The target was a GRAM domain-containing protein from Sporomusaceae.

Target sequence: MYQFPLEESERILRKSLASMTTEGDSFNGAIYLTNERIVFVGYLLEITNKYLEEVPLEHIEAIAPATSLWLIPNAIVLKTIRGRSLKFVVGGRDAWLNEIKLQQRNIGVR

Starting minibinder: DDDVLSDEQLEERVRTGFGSAFHQYYRRGRKRGLSSADARAEARRYATRYIRDFYRDDGDDDDPDVMRRVLDILRRL

Structure prediction before any mutation:
């Protein structure tokens, strides 16, 4: 259901419920941090197809804390090297932000 | 140590996921023409199922009690 193919040496390090907003469209789903990428899988009750968004860790240009619609500090904005902006609402937001930054250091992204 | 969340931490995770999902489902129901009461009822049902499906399929593997704990939280929402 919330599945995506992993590479042989790839491991899921963190996972959570999340909603994602990009270009004004919002999706309920799950966010995953692996040793290689961020993956978001959309939850589609009525459709068997999955919405999948992935950002390799080396493609993250910037990541910062943000607020949700209610000004609640429970969101992260991620900007990619291709100019895309992804906003995730996720529980434990600060831990997510810190762990993503840690994995960027682990792969040498500066 | 590790990744077994406290009751407070797990509740924060579930409430965050429920709130954002409920809001999205409520808006969709209203745009389809449901009354406010019907849109809230539908949004509660869809948001609850979304959370149950996540913890059933991909939840916290380190916590053997996570589903029971999540269901307890959902009953209080």
């Amino acid at each position: 259901m919330y599945q995506f193919p992993l590479e042989e040496s790839e491991r899921i390090l963190r996972k959570s419920l999340a909603s994602m907003t990009t270009e004004g469209d919002s999706f309920n789903g799950a966010i995953y941090l692996t040793n290689e990428r961020i993956v978001f899988v959309g939850y589609l009750l009525e459709i068997t197809n999955k919405y999948l968004e992935e950002v390799p860790l080396e493609h993250i240009e910037a990541i910062a804390p943000a607020t949700s619609l209610w000004l609640i500090p429970n969101a992260i904005v991620l900007k990619t090297i291709r100019g895309r902006s992804l906003k995730f609402v996720v529980g434990g937001r600060d831990a997510w932000l810190n762990e993503i930054k840690l994995q960027q250091r682990n792969i040498g992204v500066r | 140590d590790d990744d077994v969340l406290s009751d407070e931490q797990l509740e924060e995770r579930v409430r965050t996921g429920f709130g954002s999902a409920f809001h999205q489902y409520y808006r969709r129901g209203r745009k389809r023409g449901l009354s406010s009461a019907d849109a809230r009822a539908e949004a509660r049902r869809y948001a609850t199922r979304y959370i149950r499906d996540f913890y059933r399929d991909d939840g916290d593997d380190d916590d053997p009690d996570v589903m029971r704990r999540v269901l307890d939280i959902l009953r209080r929402l």

All structures and effects described here were computed rather than measured, and real binding may differ.

## Mutant 1: E12R and D58E

In the starting design, the first reference, binder E12 (helix 1) met target G91 and G92, while D58 (helix 2) engaged target Y2, K15 and Y32. With E12R and D58E, predicted affinity fell sharply. R12 had no steady contact. E58 formed a salt bridge with target K15, but binder G59 and D61 lost their bonds to that lysine, possibly cancelling any benefit. Like every mutant that failed to improve, this one was discarded.

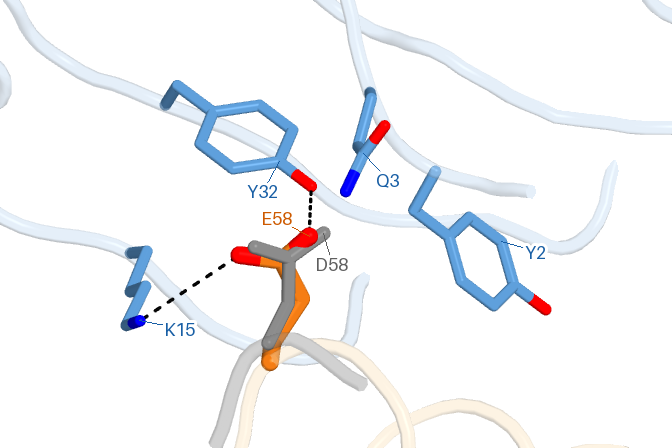
D58E (old side chain gray, new orange) with target Y2, K15 and Y32 (blue). Only one of the repeated predictions is pictured each time, with dashes for its possible hydrogen bonds; the text follows the consensus of the predictions, so the two can differ.

## Mutant 2: Y50M and D58Q

Binder Y50 (helix 2) lay against target Y2, L17, N28 and G29 and hydrogen-bonded to the A18 and G29 backbone; D58 bonded to target K15 and Y32. After Y50M and D58Q, the binder was expected to bind more loosely. M50 retained only target Y2 and N28, and Q58 only K15. The lost hydrogen bonds at either position could have been responsible.

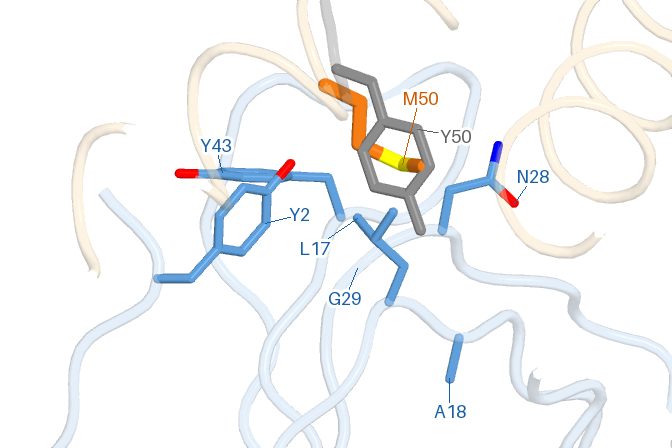
Y50M with target Y2, L17, A18, N28 and G29.

## Mutant 3: E12K and F54Q

Binder E12 touched target G91 and G92, and F54 (helix 2) rested on target Y2, S16, L17 and A30. Predicted binding after E12K and F54Q was far worse than that of the reference. No reliable complex emerged, though glutamine would plausibly cover this largely nonpolar patch poorly.

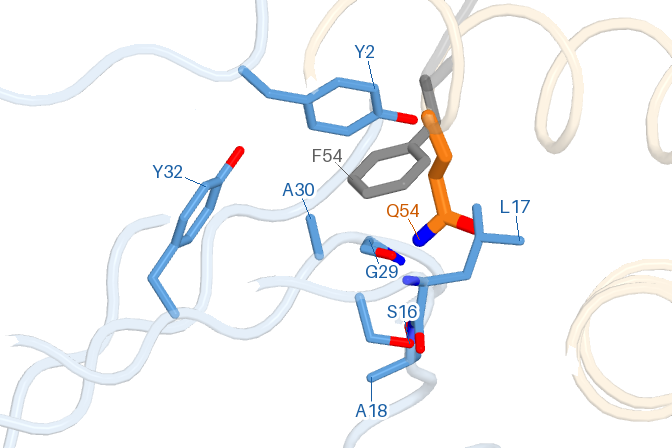
F54Q overlaid on the reference pose, with target Y2, S16, L17 and A30.

## Mutant 4: R49Y and D58S

Binder R49 (helix 2) had no stable partner, whereas D58 contacted target Y2, K15 and Y32. R49Y with D58S probably impaired binding. Y49 also stayed free, and S58 kept only a backbone bond to target K15. Losing the target tyrosines may have outweighed a new salt bridge between binder R28 and target E46.

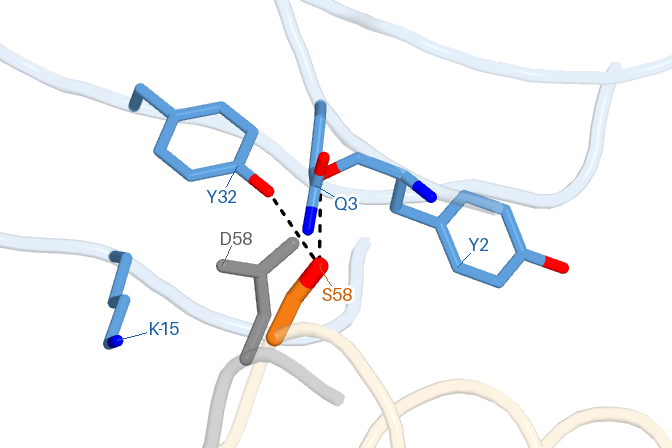
D58S with target Y2, K15 and Y32.

## Mutant 5: R13E and F54Y

Binder R13 (helix 1) touched target G91 and sat near the like charge of target R14; F54 covered target Y2, S16, L17 and A30. Where R13E and F54Y were made, computed affinity climbed. E13 hydrogen-bonded to target S16, and Y54 kept the ring's packing while bonding to the S16 backbone. Relieved repulsion, the added bonds or both may have helped, despite loss of the salt bridge from binder D61 to target K15. This mutant became the reference.

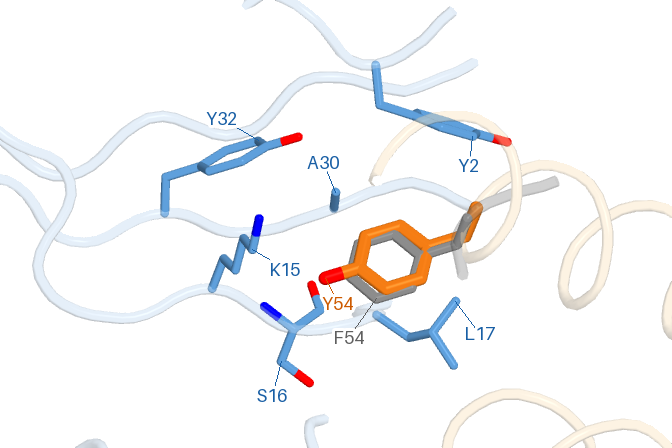
F54Y with target Y2, S16, L17 and A30.

## Mutant 6: A21L and Y55R

Binder A21 (helix 1) grazed target S19 and N28, and Y55 (helix 2) leaned on target L17. After A21L and Y55R, the binder likely bound much more loosely. Its placement was uncertain, so crowding at position 21 and an unwelcome charge beside target L17 remained conjectures.

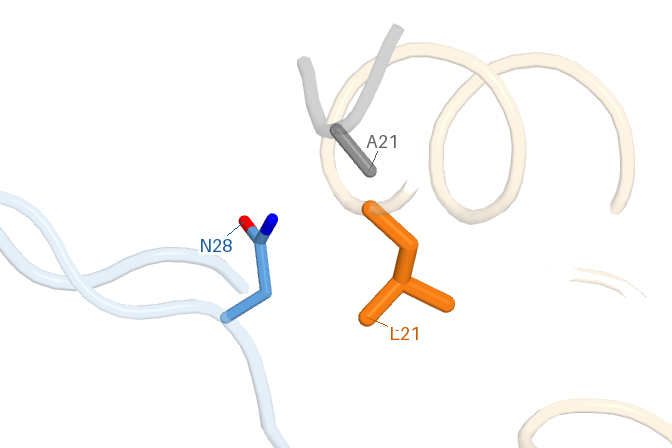
A21L with target N28.

## Mutant 7: E13D and Q24A

In helix 1, binder E13 bonded to target S16, while Q24 bonded to target N28 and touched L45. Modelled binding after E13D and Q24A fell far below the reference. D13 merely brushed target S16 and its surroundings, as A24 did N28. Both side chains seemed too short to keep their hydrogen bonds.

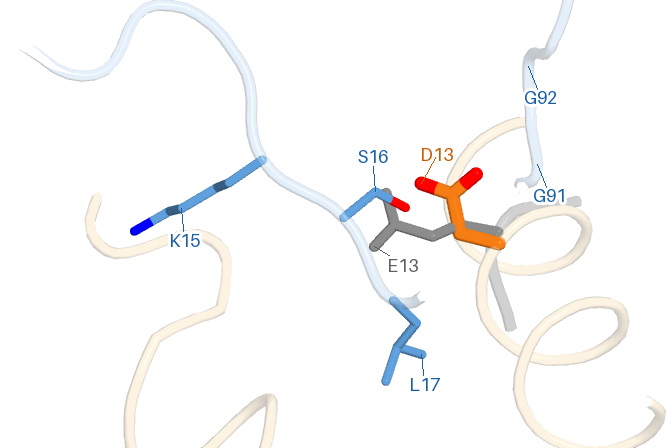
E13D with target S16, L17, G91 and G92.

## Mutant 8: E12H and Y54D

Binder E12 touched target G91, and Y54 occupied the patch around target L17. E12H with Y54D probably impaired binding severely. No dependable pose was found; replacing a ring with a small charged group on a nonpolar surface was one plausible cause.

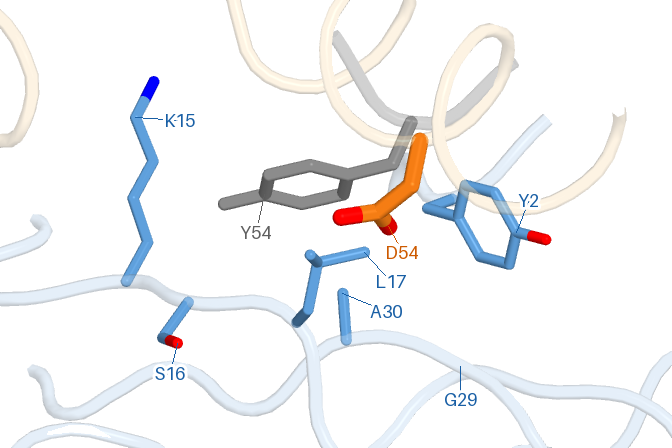
Y54D overlaid on the reference pose, with target Y2, S16, L17 and A30.

## Mutant 9: A21E and Q24T

Binder A21 lay just within reach of target S19 and N28, and Q24 contacted target N28 and L45. With A21E and Q24T, predicted affinity dropped steeply. E21 bonded to target Y43 and T24 preserved both contacts. However, binder H23 left target L69, and binder Y50 lost target Y2 and its A18 bond, suggesting a disturbed fit.

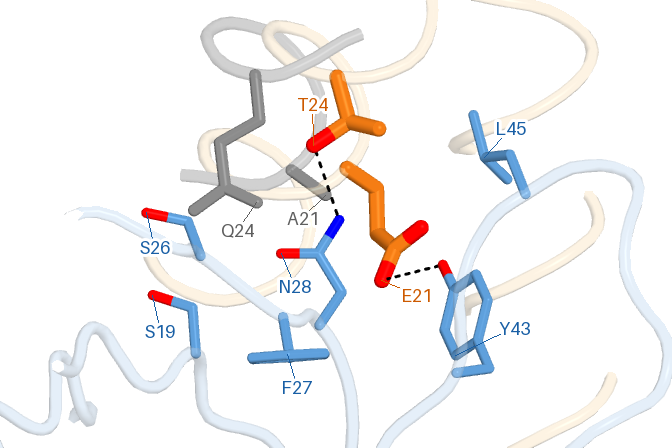
A21E and Q24T with target S19, N28, Y43 and L45.

## Mutant 10: Y50S and D60Q

Binder Y50 spanned target Y2, L17, A18, N28 and G29, while loop residue D60 skimmed target K15. After Y50S and D60Q, much looser binding was expected. Q60 remained peripheral, and S50 scarcely reached target Y2, which pointed toward the missing tyrosine as the likelier cause.

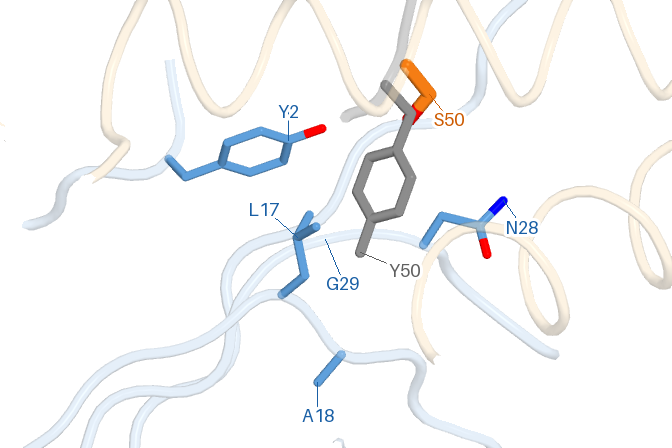
Y50S with target Y2, L17, A18, N28 and G29.

## Mutant 11: D53V and Y55I

In helix 2, binder D53 lightly touched target M1 and Y2, and Y55 rested on target L17. Predicted binding after D53V and Y55I was much poorer than that of the reference. V53 settled against target M1, but I55 held no contact, suggesting that hydrophobicity without tyrosine's reach was insufficient.

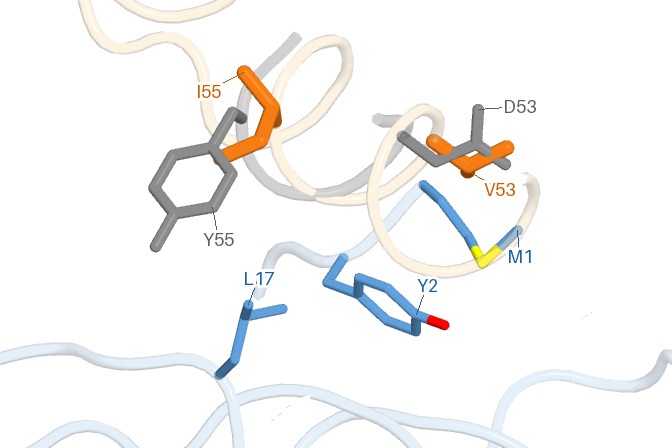
D53V and Y55I with target M1, Y2 and L17.

## Mutant 12: E12N and E13K

Binder E12 contacted target G91, and E13 bonded to target S16. E12N with E13K probably weakened binding greatly. N12 made only glancing contacts, and K13 lay on target G91 with no bond to S16. Restoring positive charge near target R14 may have contributed.

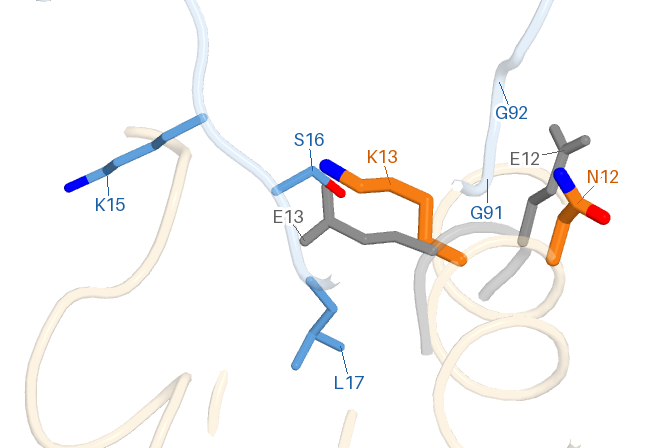
E12N and E13K with target S16, G91 and G92.

## Mutant 13: Y50T and Y55E

Binder Y50 and Y55 both touched target L17, with Y50 also bonding to the target backbone. Where Y50T and Y55E were made, computed affinity declined. T50 touched only target N28, and E55 had no lasting partner, presumably leaving L17 less covered. The contacts did not explain why losing both tyrosines cost less than some mutants that lost one.

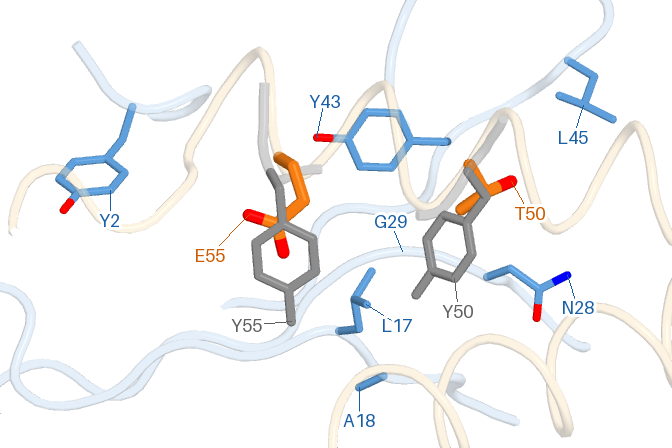
Y50T and Y55E with target L17, A18, N28 and G29.

## Mutant 14: E13A and Y54H

Binder E13 and Y54 both hydrogen-bonded to target S16. After E13A and Y54H, the binder likely bound far more weakly. It could not be placed with confidence. Alanine has no side-chain bonding group, and histidine's smaller, more polar ring may have been a poor substitute against target L17.

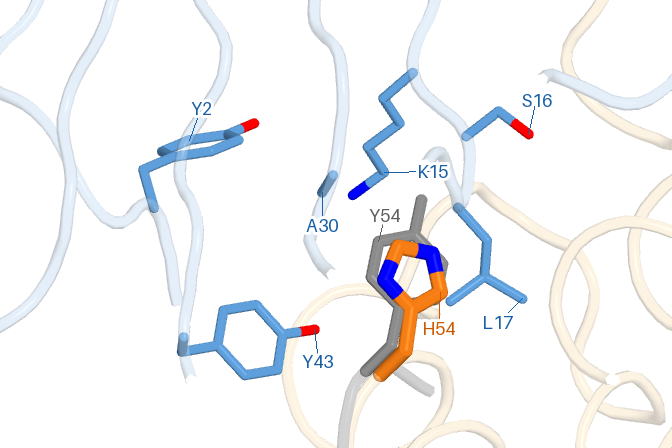
Y54H with target Y2, S16, L17 and A30.

## Mutant 15: Y50Q and D57I

Binder Y50 bonded to the target A18 and G29 backbone, and D57 (helix 2) brushed target M1 and Q3. Modelled binding after Y50Q and D57I was far inferior to that of the reference. Q50 bonded to target Y2 and N28, and I57 pressed against target M1 and Q3. These gains apparently could not replace the tyrosine's contacts or the lost contact between binder H23 and target L69.

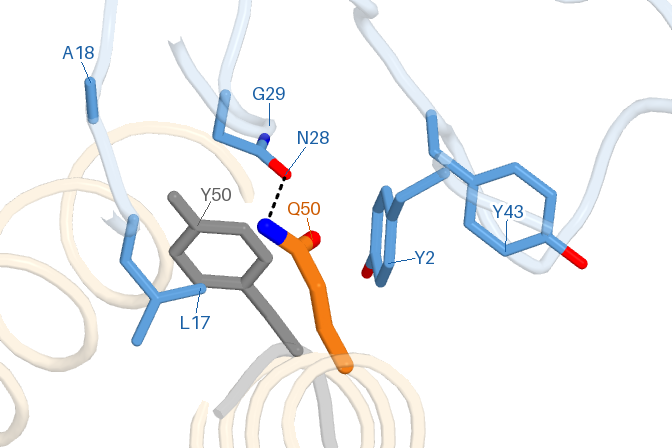
Y50Q with target Y2, A18, N28 and G29.

## Mutant 16: R28H and Y54T

Binder R28 (helix 1) bonded to the target L45 backbone and touched E46; Y54 covered target Y2, S16, L17 and A30. R28H with Y54T probably caused a large loss of binding. H28 bonded to target E46, but T54 kept only target L17, and binder Y50 lost target Y2. Threonine seemed too small for this patch.

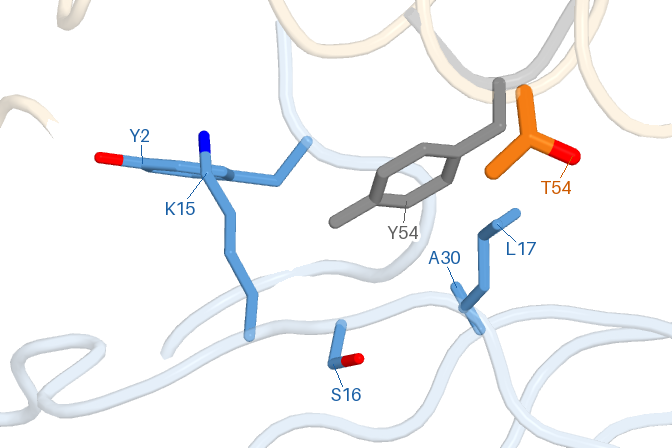
Y54T with target Y2, S16, L17 and A30.

## Mutant 17: D2I and V4P

Binder D2 and V4, in the N-terminal loop, had no steady target contacts. With D2I and V4P, predicted affinity rose. I2 lay along target I12, L13, R14 and K15, and binder D57 gained a bond to the target Y2 backbone. Isoleucine probably extended the interface; P4 stayed free but may have stiffened the loop. This mutant became the reference.

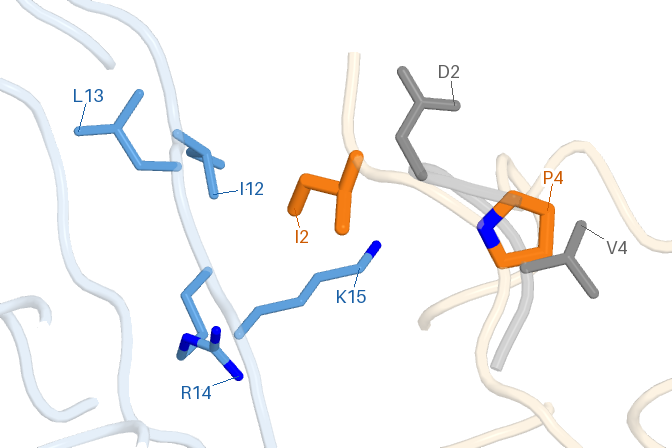
D2I with target I12, L13, R14 and K15, the earlier binder overlaid on the mutant's pose.

## Mutant 18: E13I and Y54A

Binder E13 bonded to target S16 and touched L17, while Y54 packed against target Y2, S16, L17 and A30. After E13I and Y54A, the binder was expected to bind much more loosely. It adopted a different pose, with I13 on target L17, V90 and G91 and A54 on target N28. Losing the ring and the S16 bond may have unseated it.

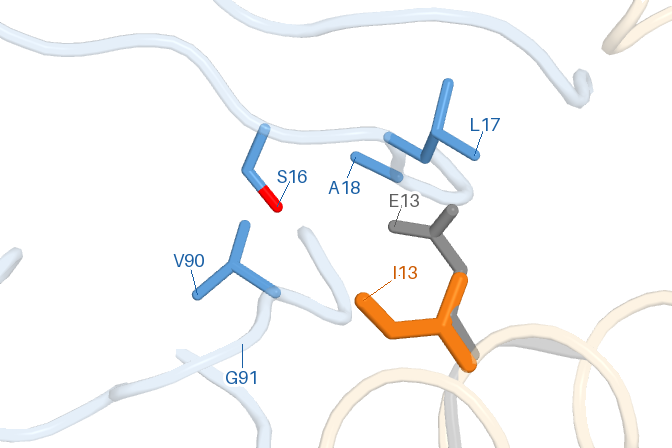
E13I with target S16, L17, V90 and G91, the earlier binder overlaid on the mutant's pose.

## Final design

Mutant 17, carrying D2I, V4P, R13E and F54Y, was best overall. It had a confidently modelled interface and was predicted to bind far better than the starting design.

Final sequence: DIDPLSDEQLEEEVRTGFGSAFHQYYRRGRKRGLSSADARAEARRYATRYIRDYYRDDGDDDDPDVMRRVLDILRRL

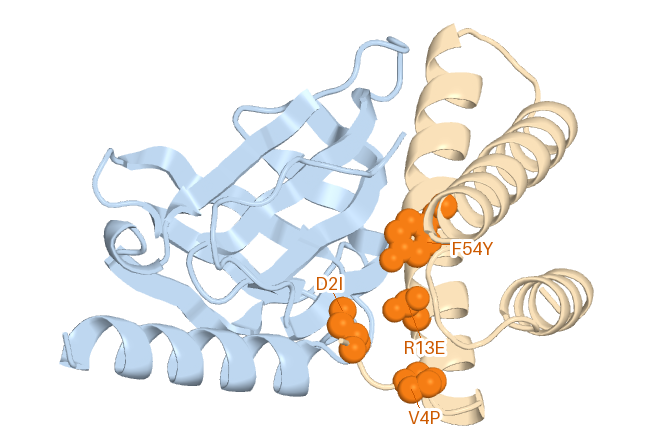
The final complex, with the target pale blue, the binder pale orange and the changed side chains as orange spheres.

## What the predictions favored

Because changes came in pairs, each preference was an inference. The predictions favored large aromatic side chains on binder helix 2 around target L17: tyrosine at 50, which also bonded to the target backbone, tyrosine or phenylalanine at 54, and tyrosine at 55. Aspartate at 58 fared better than its replacements.

On helix 1, they favored glutamate at 12 beside target G91, glutamate at 13 reaching target S16, a small residue at 21, and glutamine at 24 bonding to target N28. Isoleucine at binder position 2, accompanied by proline at 4, added packing along target I12 to K15.

They disfavored positive charge at binder positions 12 and 13, shorter side chains at 13 and 24, and any exchange of the helix 2 rings for smaller, aliphatic or charged groups, even when new contacts appeared elsewhere.